A lysine juts from a loop at the edge of this site, a positive charge beside a largely hydrophobic strand. It belongs to an EAL domain-containing protein from Leuconostoc, the target of a 92-residue minibinder.

Target sequence: MTEHHEQLGVIKDFYFVMQPVVKISGKQKDKIAFYEILLRSKKTRQFPGEIFFDLIKSQSGNQIVLSFFEKQLKEILQENPCTKLSINFEIIQFKSPQTHEFFERMHTWAPNIIVELTERSYATNGSNYLLDAVKKIKKWGIEFLLMILVQVGIPCHTYRTMSI

Starting binder: MSEEVREVLRSYEDELGADFVKYVEDSIRLYKELAKLFGEYKYLLVVFTLPNGYIIDVFFESLTSDSAIVDVEVAIKKGDSVRRIVFIENLS

Co-folded model of the target and the binder:
């Protein structure tokens, strides 16, 4: 109750910016132009990482984030129906059935959506449920971009443990 | 990976370290595994953060519906400087 009410208050501080992504190497004439959707705080104008990650850890917080995403993305795509957008998701969000339901509600926009996943930890214990979710979502025509962060000079456990 | 591409990448090893070609080859191997697992896979980005301040992006985009032909862009970044090596890989 109190946590949910507080979460609704913090989501009002969120907004999206759109950053164009253009591949400029040798084939730039043929490259897909899309916009990366970036989450920002109205107070700081920066990515509100601590608040965002705290929200998505809970079922209620993740649902509030997803409702915000859905509203914002629909507004953008209704005004720009030929635009392709990449949206950042965390792997932990795919443990939640609300995330699957979000993609079901958004599937009519599938040709316009790229899901960007960032591997930020060595957590590979969810690969089976993520694989099933990815396969289902890809059947709707939603593309995935997996971003893998490797810090050199420490064992590359993320790179080696991402056997899918 | 063709020997011509490997030679170009090797020319950066004095600057980036002896494992630079291995980072690119490991990324190609990962992409091949993803394409095999899903039957089709459009995009992969692998980002290597080096202790000497370089960041290496290895970006993949499939050019065919079976993901057997893929565009590979290696971006070598430090500060405002970006250098790119672009090649096509056949994973068949």

That lysine is the target's K23. The binder's first strand pairs with the target's strand from L146 to V152, while its second helix leans on the target's L131 and V134. All structures and outcomes here are computed predictions, not measurements. Each step modifies the reference, the best design so far.

## Step 1: positions 37 and 51

The replacements are L37->I and P51->M, where the leucine rests on the target's L131 and the proline on its V152. The variant is predicted to bind about as tightly as the reference, which stays. Isoleucine keeps the L131 contact, while methionine only grazes V152, so the longer side chain apparently adds little.

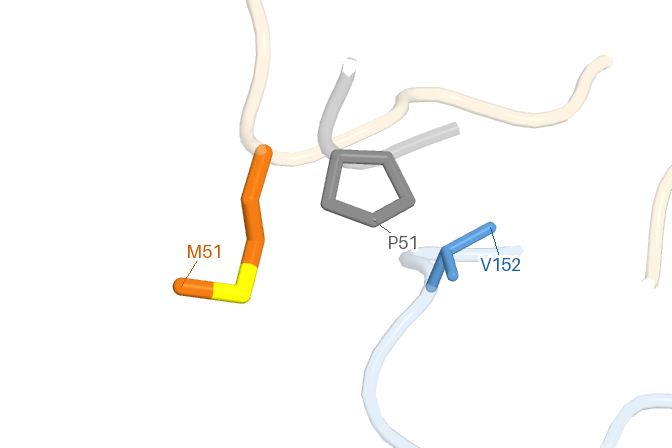
P51->M beside the target's V152, with the old side chain gray, the new one orange and target residues blue. Here and below, any dashes link polar atoms that lie close in one sampled model; a bond that most other predictions lack is treated as absent in the text.

## Step 2: positions 48 and 61

F48->Y alters a ring lying against the target's V150 and V152, and E61->R replaces a salt-bridge partner of its K23. Predicted binding improves, and this becomes the reference. Tyrosine keeps both valine contacts, while arginine loses the bridge. Elsewhere, the binder's F38 reaches the target's K138 and F144, and a backbone hydrogen bond to the target's L146 passes from Y41 to Y43. That better seating may outweigh the lost bridge.

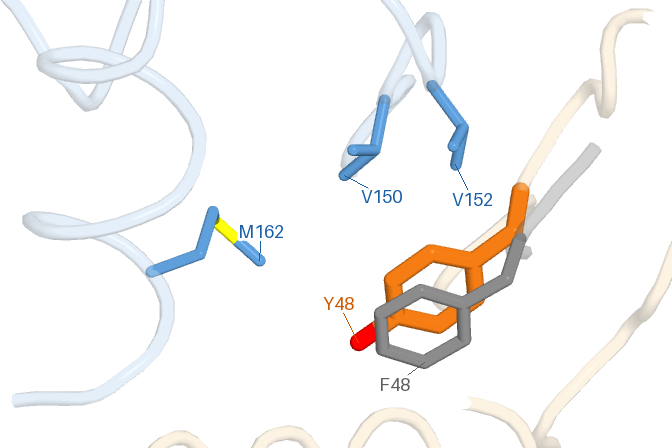
F48->Y with the target's V150, V152 and M162.

## Step 3: positions 40 and 41

Next come E40->S and Y41->F, in a binder loop. The glutamate's backbone hydrogen-bonds to the target's K138, and the tyrosine lies on its F144. With both replacements, engagement is expected to strengthen, and they carry forward. Those contacts persist, so they don't explain the gain, though shedding a charge and a hydroxyl may suit the hydrophobic surroundings.

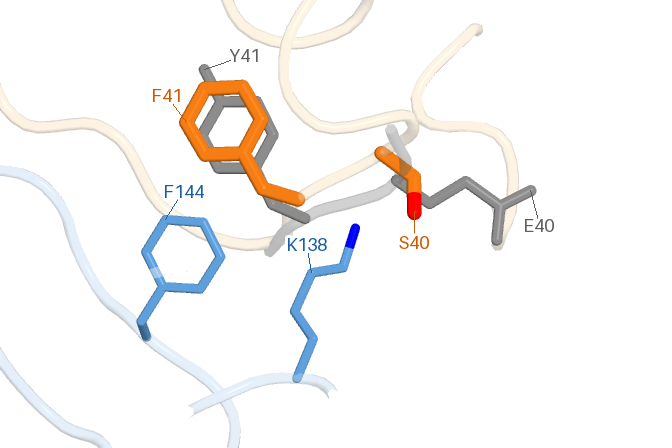
E40->S and Y41->F with the target's K138 and F144.

## Step 4: positions 43 and 49

Y43->M and T49->N sit near opposite ends of the binder's pairing strand. The tyrosine contacts the target's F34, I114 and L145, the threonine touches its Q151, and both make backbone hydrogen bonds across the interface. The computed verdict is greatly reduced binding, and the variant is dropped. It has no reliably predicted position on the target. Losing the ring's packing or threonine's preference for strands could each be responsible.

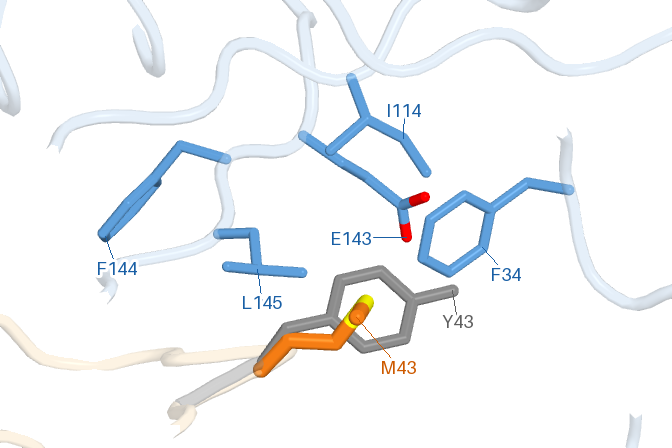
Y43->M, laid onto the earlier design's pose, with the target's F34, I114 and L145.

## Step 5: positions 61 and 86

R61->E restores the glutamate in place of an arginine with no lasting target contact, and V86->A trims a valine that brushes the target's S25. The modelled complex is tighter, making this the new reference. E61 forms a salt bridge with the target's K23 and a hydrogen bond with its Q28, and A86 settles against its I24. The binder's D71 also engages K23 and S25, and its F59 meets the target's F34. Charge pairing probably helps, though the smaller alanine may contribute.

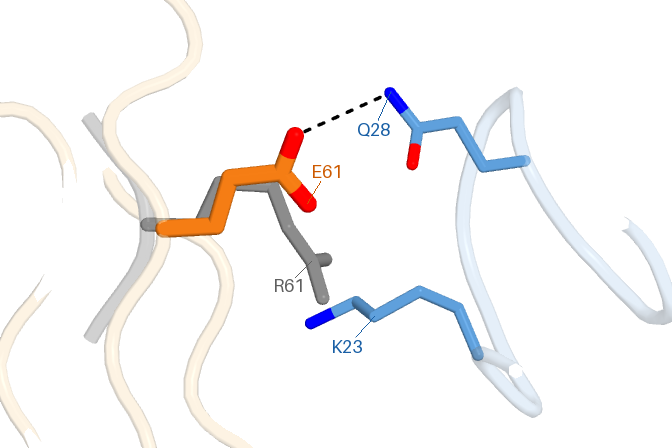
R61->E with the target's K23 and Q28.

## Step 6: positions 38 and 61

F38->V shrinks a helix residue nestled among the target's L131, V134 and F144, while E61->K reverses the charge facing its K23. Predicted binding falls sharply, so the reference holds. Of those hydrophobic partners, valine reaches only V134, and the new lysine sits near a like charge. Poorer packing and repulsion are both plausible causes.

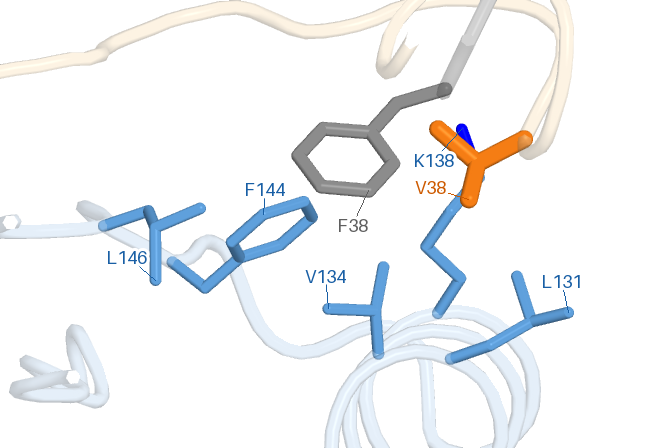
F38->V with the target's L131, V134 and F144.

## Step 7: positions 51 and 73

P51->Q replaces the proline on the target's V152, and E73->S replaces a glutamate that pairs with its K23 and touches I24. A binder carrying both is expected to engage more weakly, and neither is kept. Glutamine skims V152, and serine retains only I24. The binder's D71 loses its bridge to K23 too. Since loosening the V152 contact was tolerated in step 1, the lost charge pairs are the likelier cause.

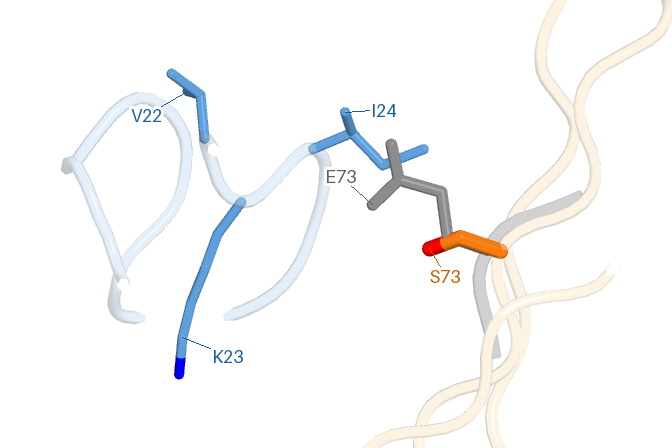
E73->S with the target's V22, K23 and I24.

## Step 8: positions 38 and 42

F38->L swaps the ring on the target's L131, V134 and F144 for a branched chain, and K42->L removes a lysine lying against its E143. The predicted verdict is much weaker binding, leaving the reference in place. L38 touches only V134, and L42 still meets E143 but offers no complementary charge. Either change could be costly.

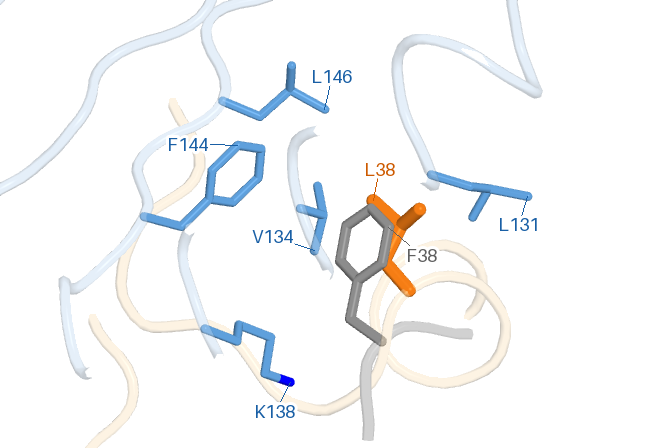
F38->L with the target's L131, V134 and F144.

## Step 9: positions 59 and 84

F59->W enlarges a ring contacting the target's K23, F34 and L145. R84->I replaces an arginine that touches its I24 and hydrogen-bonds to its V22 backbone. This variant is modelled to bind less tightly and is set aside. Tryptophan keeps only L145, perhaps being too bulky to sit as phenylalanine does. Isoleucine keeps I24, but its side chain cannot donate a hydrogen bond.

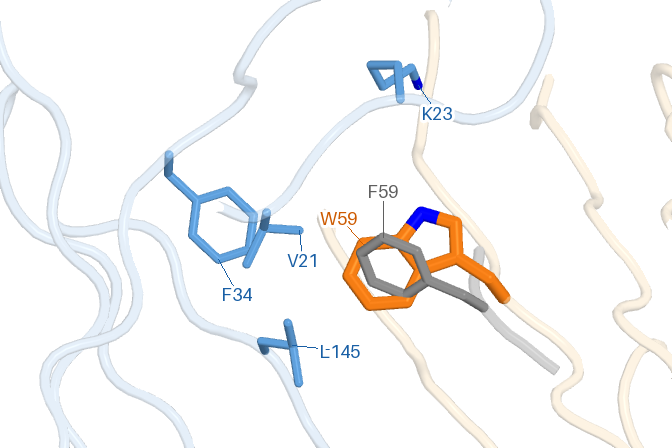
F59->W with the target's K23, F34 and L145.

## Step 10: positions 38 and 59

F38->E puts a charge where the ring meets the target's L131, V134 and F144, and F59->Y adds a hydroxyl to the ring on its K23, F34 and L145. Computed binding drops steeply, and the reference stands. Both new side chains make only glancing contact. These hydrophobic patches probably offer little to repay a polar group for leaving water.

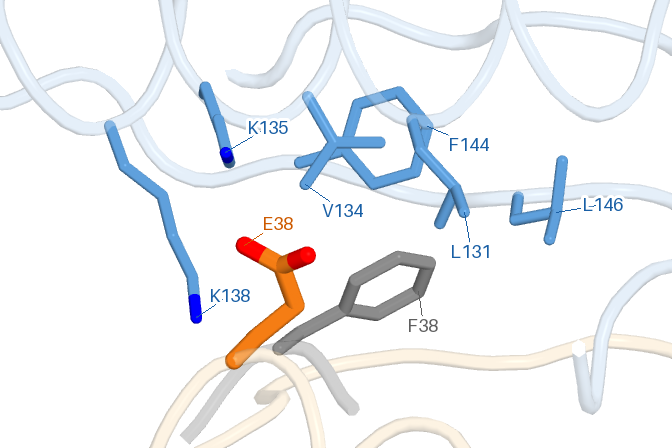
F38->E with the target's L131, V134, K135, K138 and F144.

## Step 11: positions 38 and 50

F38->V returns at the target's L131, V134 and F144 patch, now with L50->M, whose leucine rests on the target's V152. With this pair, engagement is expected to be badly impaired, so neither advances. Methionine preserves the V152 contact, while valine again loses L131 and F144. The echo of step 6 suggests valine is too small here, although it is never tested alone.

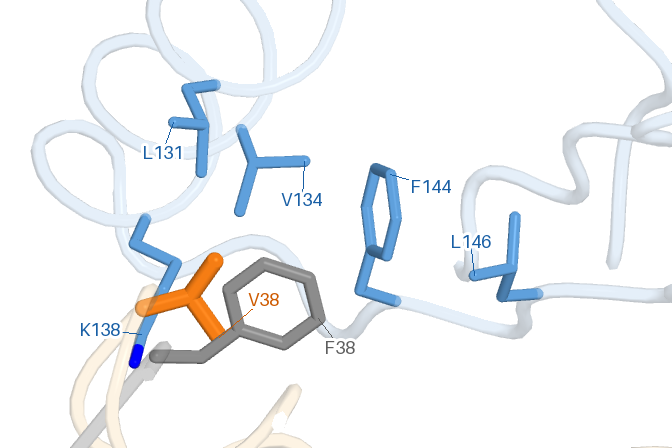
F38->V among the target's L131, V134, K138 and F144.

## Step 12: positions 38 and 61

F38->L revisits the same hydrophobic patch, alongside E61->R at the glutamate holding the target's K23 and Q28. The computed verdict is reduced binding, and the reference is retained. This time leucine keeps the ring's partners, which may be why the drop is smaller than in step 8. Arginine finds no stable partner, and the binder's D71 and E73 both lose their bridges to K23, pointing to disrupted charge pairing.

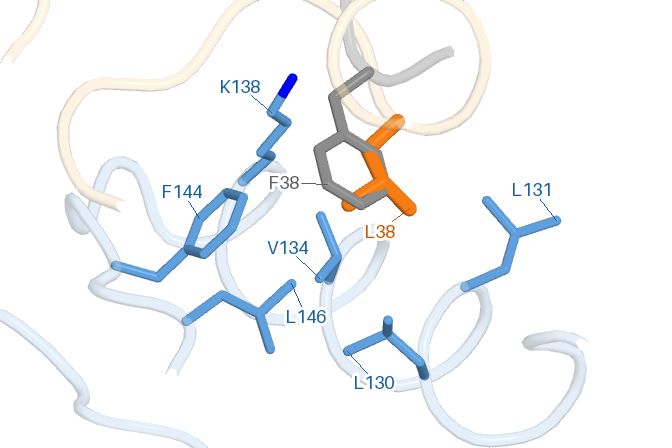
F38->L with the target's L131, V134, F144 and L146.

## Step 13: positions 40 and 68

S40->E replaces a serine whose backbone and side chain hydrogen-bond to the target's K138, and A68->S changes a loop residue without steady target contact. The complex is predicted to be about as tight as the reference, which continues. Glutamate keeps the backbone bond, and S68 stays unengaged. Serine's side-chain bond therefore looks dispensable, hinting that Y41->F mattered more in step 3.

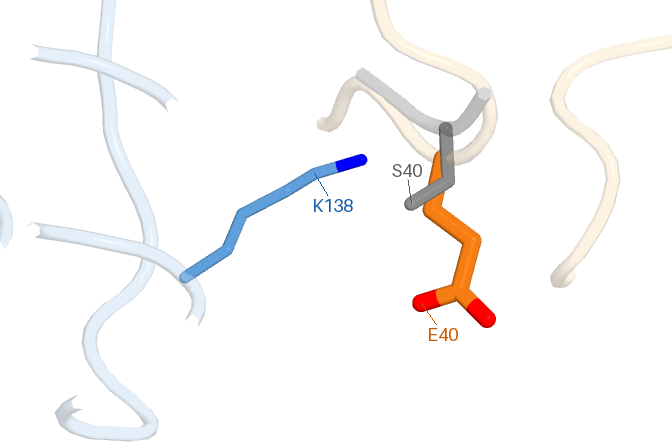
S40->E with the target's K138.

## Step 14: positions 36 and 41

K36->E flips a helix charge that has no regular target partner, and F41->L replaces a ring on the target's F144 and L146. Modelled binding is essentially unchanged, so the reference remains. E36 is likewise unengaged, and leucine keeps F144 while losing L146. A smaller nonpolar side chain seems sufficient at 41.

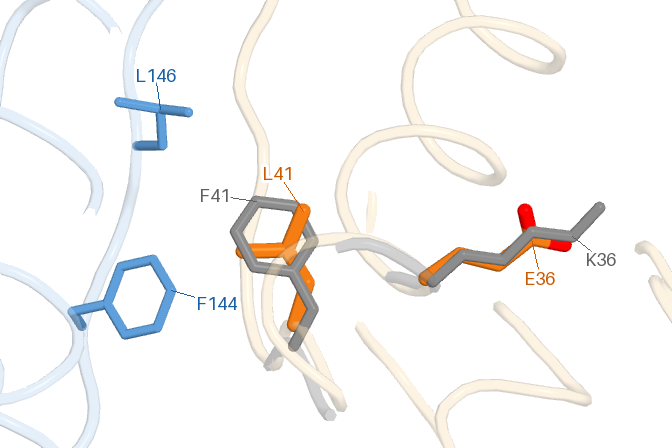
F41->L and K36->E with the target's F144 and L146.

## Step 15: positions 61 and 84

E61->R again removes the glutamate bound to the target's K23 and Q28, while R84->M replaces the arginine on its V22 backbone and I24. These replacements are expected to weaken engagement and are not adopted. R61 makes no lasting contact, methionine keeps only I24, and the binder's E73 loses its bridge to K23. Thinning this polar network probably explains the decline.

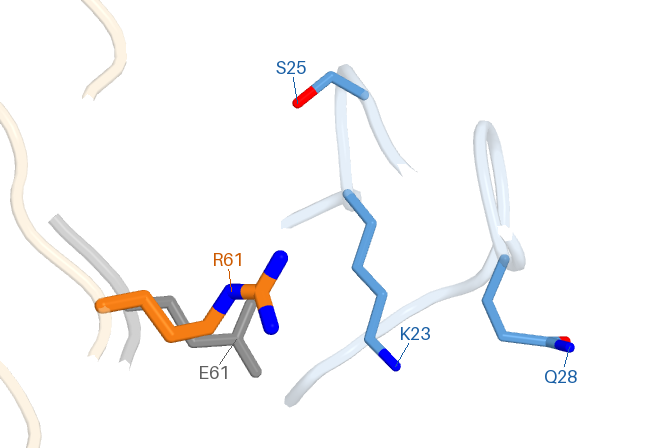
E61->R with the target's K23, S25 and Q28.

## Step 16: positions 44 and 50

L44->E and L50->F both change the binder's pairing strand, where L44 contacts the target's L146 and I148, and L50 its V152. The predicted verdict is far weaker binding, and the variant is discarded. Phenylalanine keeps V152, but glutamate makes only faint contact, and the binder's Y43 loses its backbone bond to L146. A charge against this hydrophobic strand likely unsettles the pairing.

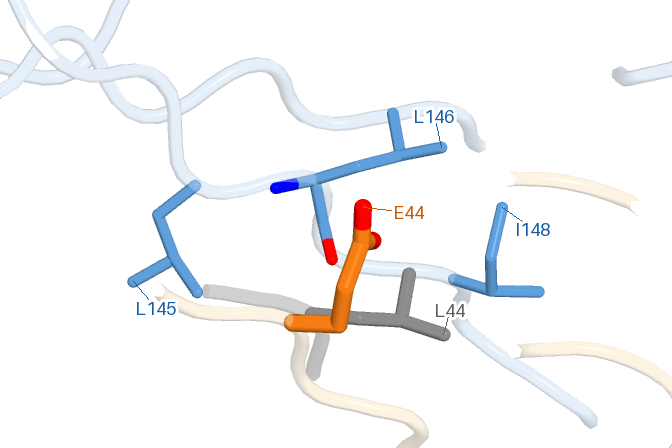
L44->E with the target's L145, L146 and I148.

## What the target wants

The best design comes from step 5 and carries E40->S, Y41->F, F48->Y and V86->A. It is predicted to bind far better than the starting binder, with a confidently modelled interface.

Final binder: MSEEVREVLRSYEDELGADFVKYVEDSIRLYKELAKLFGSFKYLLVVYTLPNGYIIDVFFESLTSDSAIVDVEVAIKKGDSVRRIAFIENLS

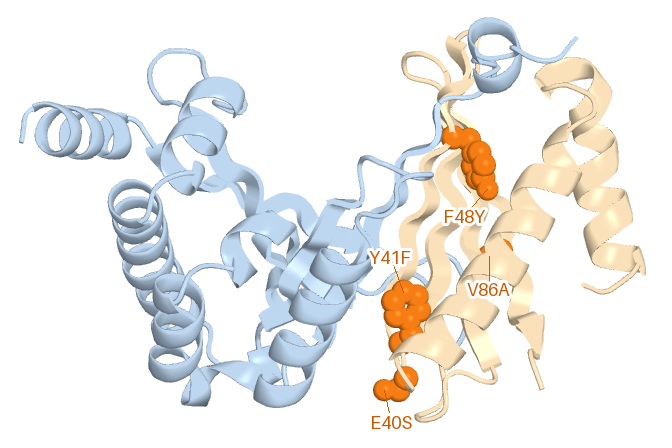
The whole final complex, with the target pale blue, the binder pale orange and side chains that differ from the start as orange spheres.

The predictions favor a binder strand, positions 43 to 49, paired backbone to backbone with the target's L146 to V152, keeping tyrosine at 43, leucine at 44, an aromatic at 48 and threonine at 49. They favor phenylalanine at binder position 38 for the target's L131, V134 and F144, and at 59 for its F34 and L145. Around the target's K23, they favor acidic side chains at binder positions 61, 71 and 73, with R84 bonding to the nearby backbone. Binder positions 36, 37, 40 and 68 look more forgiving, and 41 accepts phenylalanine or leucine.

Because replacements came in pairs, individual effects remain inferences. Still, the predictions argue against a smaller side chain at 38, a bulkier or more polar ring at 59, charges against the hydrophobic patches and, despite step 2, a positive charge facing K23.